Antibody replacements at a tyrosine loop of ZapA

A tyrosine in a loop between helices marked this site on the cell division protein ZapA from Paraprevotella. The binder was an antibody Fv. Every structure and effect on binding here was a computational prediction, and none was measured.

Target sequence: MEVSEDFTITLRLGQQPLSITIRREDEEAYRAAEKLINQRYNSYAAQYPDQGNEIYLCMAALSIALSLKKNEFRNDTQPFVDSMKRMLDTLDETLGTKAQ

Starting heavy and light chains: VH: QVQLQQPGAELVRPGASVKLSCKASGYTFDFGDVNWFKQRPDQGLEWIGRIFFLFGFTHYNQKFKDKAILTVDRSSSTAYMQLSSLTSEDSAVYYCTRHDDALPDGWILDYWGQGTSVTVSS VL: DVVMTQTPLSLPVSLGDQASISCRSSQTLLGFFGEDELHWYLQKPGQSPKLLIYKATNRESGVPDRFSGSGSGTDFTLKISRVEAEDLGVYFCSQDLNSVYTFGGGTKLEIK

Numbering ran sequentially along each chain. Binder residues are labelled heavy-chain or light-chain, and all others, including that tyrosine, Tyr48, are the target's.

1. In heavy-chain I51Y/F55N, the replaced isoleucine had grazed Tyr48 and the phenylalanine had rested on Met59. The variant was predicted to bind far less strongly than the starting design. No reliable pose emerged. A small amide probably suited greasy Met59 poorly, though the bulkier tyrosine may also have disturbed the binder's loop.

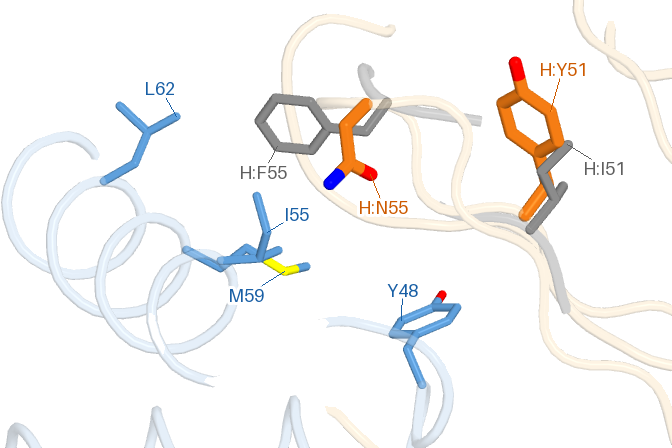
Heavy-chain I51Y/F55N laid onto the earlier pose near Tyr48, Ile55, Met59 and Leu62, with old side chains gray, new ones orange and target residues blue. These views use one predicted model apiece and draw its polar contacts as dashes; the text counts only contacts that most of the models share.

2. Heavy-chain R50H/H59F/P104Q replaced an arginine hydrogen-bonded to the Gln47 backbone, a histidine against Gln47 and Pro49, and a proline without lasting contact. Predicted engagement of the target waned sharply, and the binder could not be placed with confidence. Histidine may have been too short to reach the backbone as arginine had.

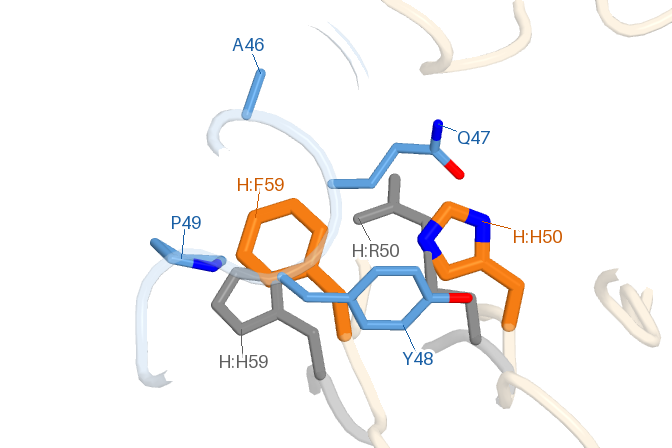
Heavy-chain R50H/H59F beside Ala46, Gln47, Tyr48 and Pro49.

3. Heavy-chain F31D/F57V/D101G changed, in order, a ring against Leu62, Ser63 and Leu66, a ring against Tyr48, Gln51, Ile55 and Met59, and an aspartate salt-bridged to Lys70. This binder was expected to hold far less avidly than the start. Its placement was uncertain. Losing both hydrophobic bulk and a charge pair plausibly explained the drop.

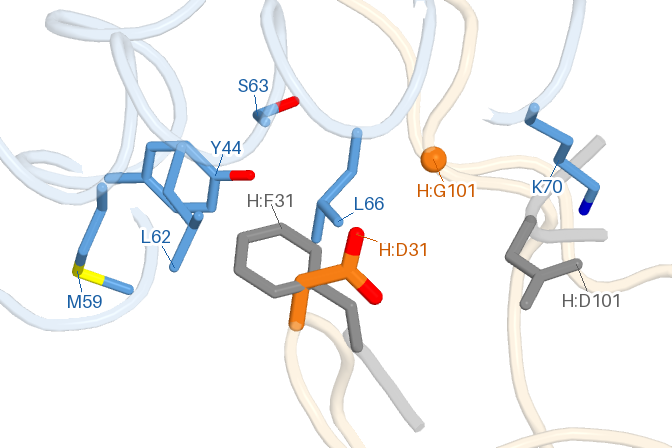
Heavy-chain F31D/D101G laid onto the earlier pose near Tyr44, Met59, Leu62, Ser63, Leu66 and Lys70.

4. Heavy-chain F57Y/A102W/W107E altered the ring beside Tyr48 and Ile55, an alanine that brushed Lys70, and a tryptophan lying on Tyr44. Computed binding seemed far weaker than that of the start, with no dependable pose. The added hydroxyl, the extra bulk or the charge replacing an aromatic contact could each have been responsible.

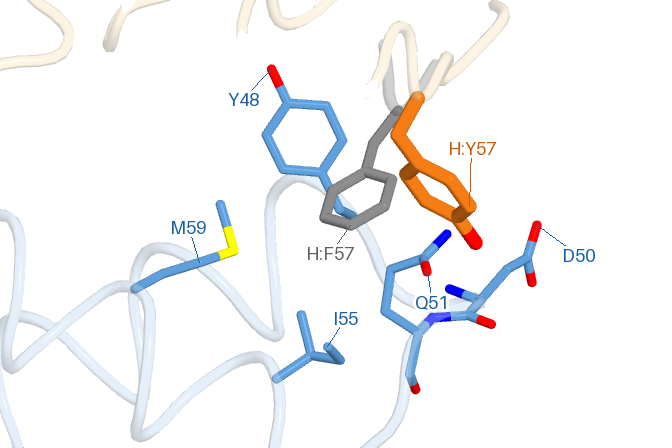
Heavy-chain F57Y laid onto the earlier pose near Tyr48, Asp50, Gln51, Ile55 and Met59.

5. Heavy-chain I51F/F57G came with light-chain F33L. The heavy-chain residues had both met Tyr48, the isoleucine only faintly, while the light-chain ring had touched Lys35 and Gln39. Modelled engagement fell steeply, and no convincing complex formed. Glycine presumably left the surface around Ile55 and Met59 uncovered.

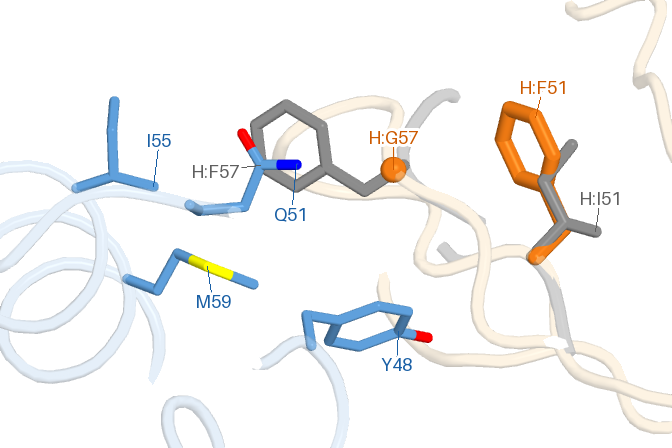
Heavy-chain I51F/F57G laid onto the earlier pose near Tyr48, Gln51, Ile55 and Met59.

6. Light-chain F33N/S99G replaced the ring against Lys35 and Gln39 and a serine that touched Gln47 and hydrogen-bonded to the Ala46 backbone. This binder was predicted to bind more avidly than the start and became the best design so far. The asparagine kept Gln39, the glycine only skimmed Ala46 and Gln47, and a shift in pose brought light-chain Phe32 against Asn42. An amide may have suited this polar patch, although neither replacement was tested alone.

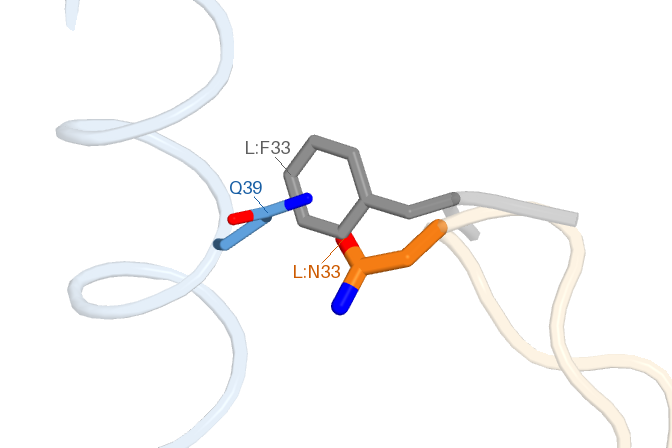
Light-chain F33N beside Gln39, with the old binder laid onto the new pose.

7. Heavy-chain F52Y/F55L and light-chain F32T were made on that design. Heavy-chain Phe52 had met Tyr48 and Met59, heavy-chain Phe55 now reached Met59, Leu91 and Thr97, and light-chain Phe32 had touched Asn42. The variant seemed, by prediction, to bind less strongly than the best design so far. The tyrosine kept its contacts and added Tyr44, but the leucine hardly reached Met59 and the threonine lost Asn42. Heavy-chain Phe31 also slid off Leu62 and Ser63, so thinner packing was a likely cause.

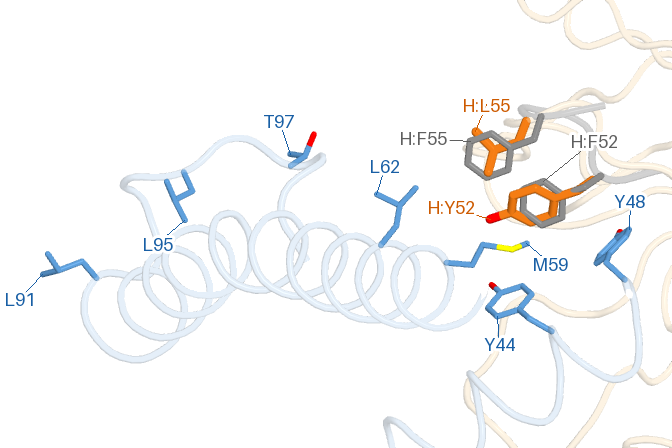
Heavy-chain F52Y/F55L with Tyr44, Tyr48, Met59, Leu62, Leu91, Leu95 and Thr97.

8. Heavy-chain D33E/F55Y/A102V changed an aspartate hydrogen-bonded to Tyr48, the ring on Met59 and Leu91, and an alanine that touched Leu66 and bonded to Ser67 through its backbone. Computed engagement waned greatly. The glutamate kept the hydrogen bond, but the tyrosine made no lasting contact and the valine merely brushed Lys70 and Arg74. Heavy-chain Phe52 lost its backbone bond to Tyr48 and heavy-chain Phe57 left Met59, suggesting that the larger side chains had displaced the binder.

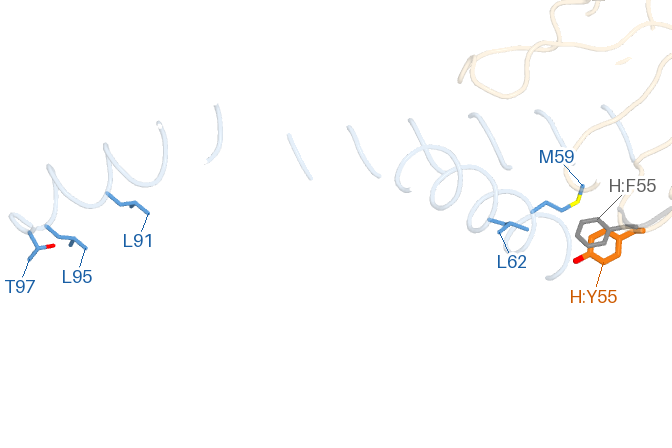
Heavy-chain F55Y with Met59, Leu62, Leu91, Leu95 and Thr97.

9. Heavy-chain F52L/P104L replaced the ring against Tyr48 and Met59 and a proline still without steady contact. This binder was expected to bind less avidly than the best design so far. The first leucine held Tyr48 but lost Met59, and the second only grazed Arg40, Ser63 and Ser67. Leucine perhaps spanned the gap between Tyr48 and Met59 less well than a ring.

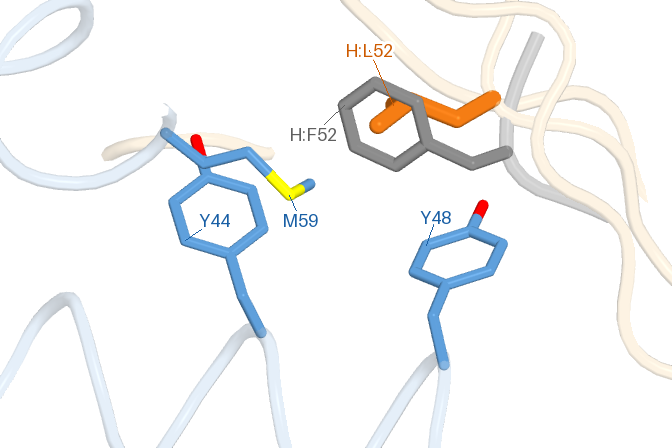
Heavy-chain F52L with Tyr44, Tyr48 and Met59.

10. Heavy-chain R50Y and light-chain F32G removed the arginine bonded to the Gln47 backbone and the ring on Asn42. Predicted binding appeared far weaker than in the best design so far, and no trustworthy pose was found. Tyrosine, like histidine earlier, probably could not reproduce arginine's flexible reach to the backbone, while glycine offered Asn42 no side chain.

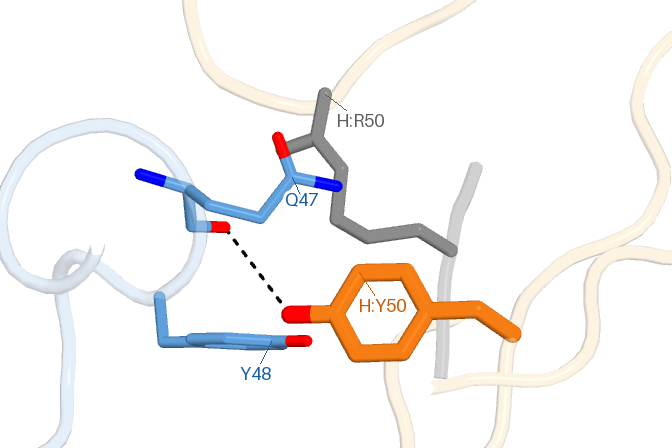
Heavy-chain R50Y beside Gln47 and Tyr48.

11. Heavy-chain D33T/L103P and light-chain F32K replaced the aspartate bonded to Tyr48, a leucine against Lys70, and the ring on Asn42. Modelled engagement intensified, and this variant became the best design so far. The threonine kept the Tyr48 bond, the proline's backbone bonded to Ser67, and the lysine lay against Asn42. In the shifted pose, heavy-chain Phe31 gained Met59, and heavy-chain Ala102 gained Ser63 and a backbone bond to Lys70. Proline may have steadied its loop against the helix, but the credit could not be divided.

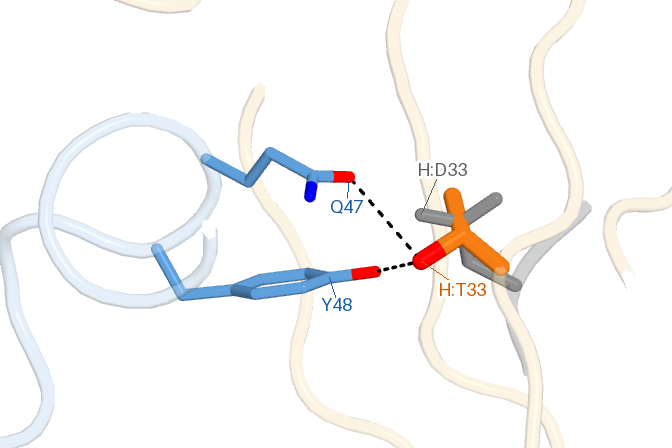
Heavy-chain D33T beside Gln47 and Tyr48.

12. Heavy-chain F52V and light-chain K32R/L97R were made on this new design, where the ring met Tyr44, Tyr48 and Met59, the lysine met Asn42, and the leucine brushed Ala46. The binder was predicted to hold far less avidly than its parent. The valine lost Tyr44, neither arginine found a steady partner, and heavy-chain Asp101 and Ala102 lost contacts with Ser63. The smaller valine may have let the binder slip, and positive charge alone seemed no substitute for the lysine.

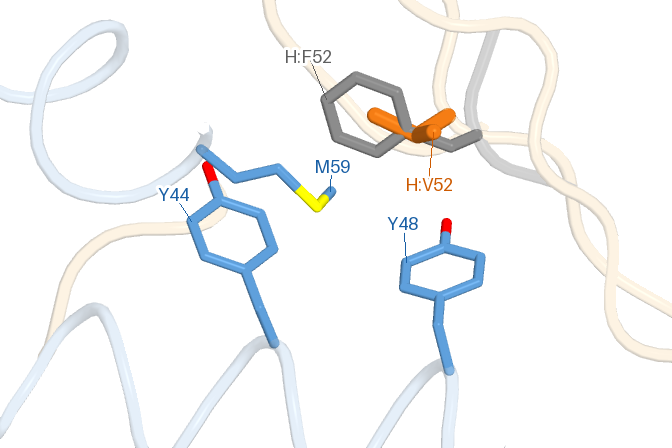
Heavy-chain F52V with Tyr44, Tyr48 and Met59.

13. Heavy-chain I108V and light-chain N33R replaced an isoleucine without lasting contact and the asparagine that now touched Gln39 and hydrogen-bonded to Asn42. Computed binding seemed weaker than in the best design so far. The valine stayed clear of the target. The arginine kept Gln39 but lost the hydrogen bond, and light-chain Lys32 left Asn42 too. A short amide probably fitted here better than a long cation.

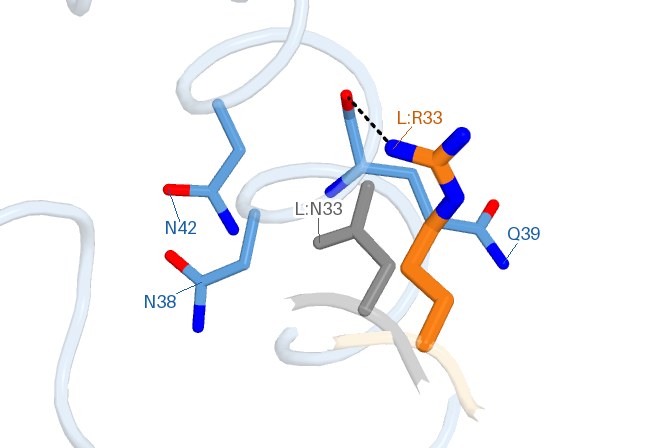
Light-chain N33R with Asn38, Gln39 and Asn42.

14. Heavy-chain F52V/T58L and light-chain L97Q changed the ring against Tyr44, Tyr48 and Met59, a threonine grazing Tyr48, and the leucine grazing Ala46. Predicted engagement dropped sharply. The valine touched only Tyr48, without the backbone bond, the new leucine skimmed Asp50, and the glutamine had no steady partner. Contacts at Ser63 were lost again, which hinted that the ring had helped position the whole binder.

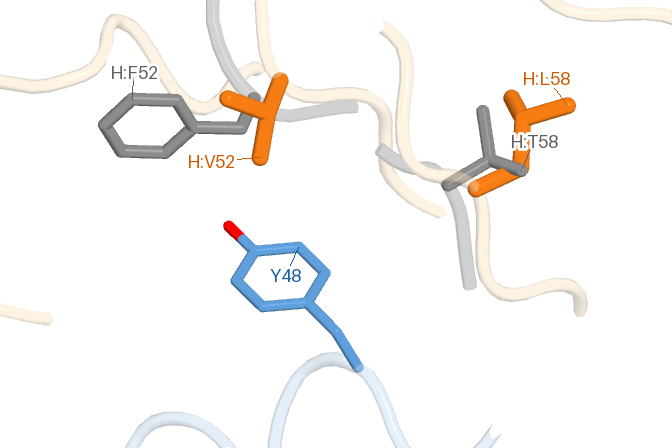
Heavy-chain F52V/T58L near Tyr48, with the old binder laid onto the new pose.

15. Heavy-chain F31R/T33Y/P104A replaced the ring against Met59, Leu62, Ser63 and Leu66, the threonine bonded to Tyr48, and a proline now lying along Lys70, Asn71 and Arg74. This binder was expected to bind far less avidly than the best design so far and could not be reliably placed. Arginine, like aspartate earlier, probably suited the hydrophobic patch poorly, and tyrosine may have crowded Tyr48.

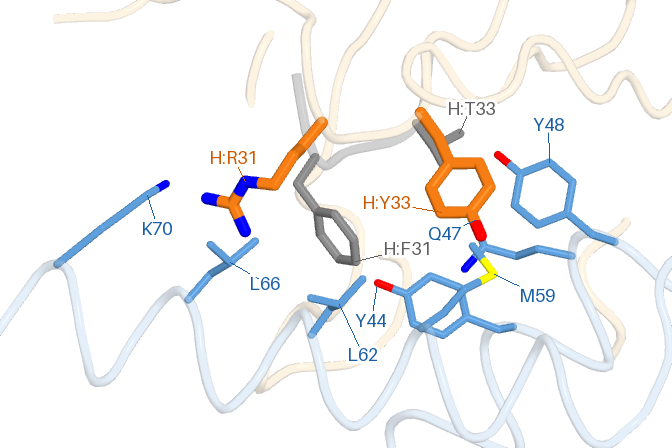
Heavy-chain F31R/T33Y laid onto the earlier pose near Tyr44, Gln47, Tyr48, Met59, Leu62, Leu66 and Lys70.

Variant 11 was the best overall, carrying heavy-chain D33T/L103P and light-chain F32K/F33N/S99G. It was predicted to bind far better than the start, with moderate confidence in its interface.

Final sequences: VH: QVQLQQPGAELVRPGASVKLSCKASGYTFDFGTVNWFKQRPDQGLEWIGRIFFLFGFTHYNQKFKDKAILTVDRSSSTAYMQLSSLTSEDSAVYYCTRHDDAPPDGWILDYWGQGTSVTVSS VL: DVVMTQTPLSLPVSLGDQASISCRSSQTLLGKNGEDELHWYLQKPGQSPKLLIYKATNRESGVPDRFSGSGSGTDFTLKISRVEAEDLGVYFCSQDLNGVYTFGGGTKLEIK

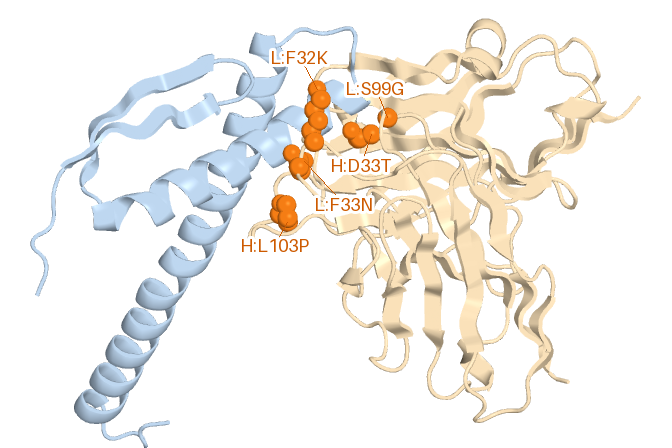
The whole final complex, with the target pale blue, the binder pale orange and side chains differing from the start as orange spheres.

Replacements always came in groups, so preferences at single positions remained inferences. The predictions favored phenylalanine at heavy-chain 31, 52, 55 and 57, covering Tyr48 and the hydrophobic stretch from Ile55 to Leu66. At the target's loop they favored heavy-chain Arg50 for the Gln47 backbone and a compact hydrogen-bonding residue, heavy-chain Thr33, for Tyr48. Along Ser63 to Arg74 they favored heavy-chain Asp101, Ala102, Pro103 and Pro104, supplying backbone bonds and close packing, with heavy-chain Asp105 pairing with Arg74. Polar Gln39 and Asn42 were best met by light-chain Asn33 and Lys32. The changes to avoid were shrinking, charging or hydroxylating the heavy-chain phenylalanines, replacing heavy-chain Arg50 with a ring, enlarging heavy-chain 33 or 102, and placing arginine at light-chain 32 or 33.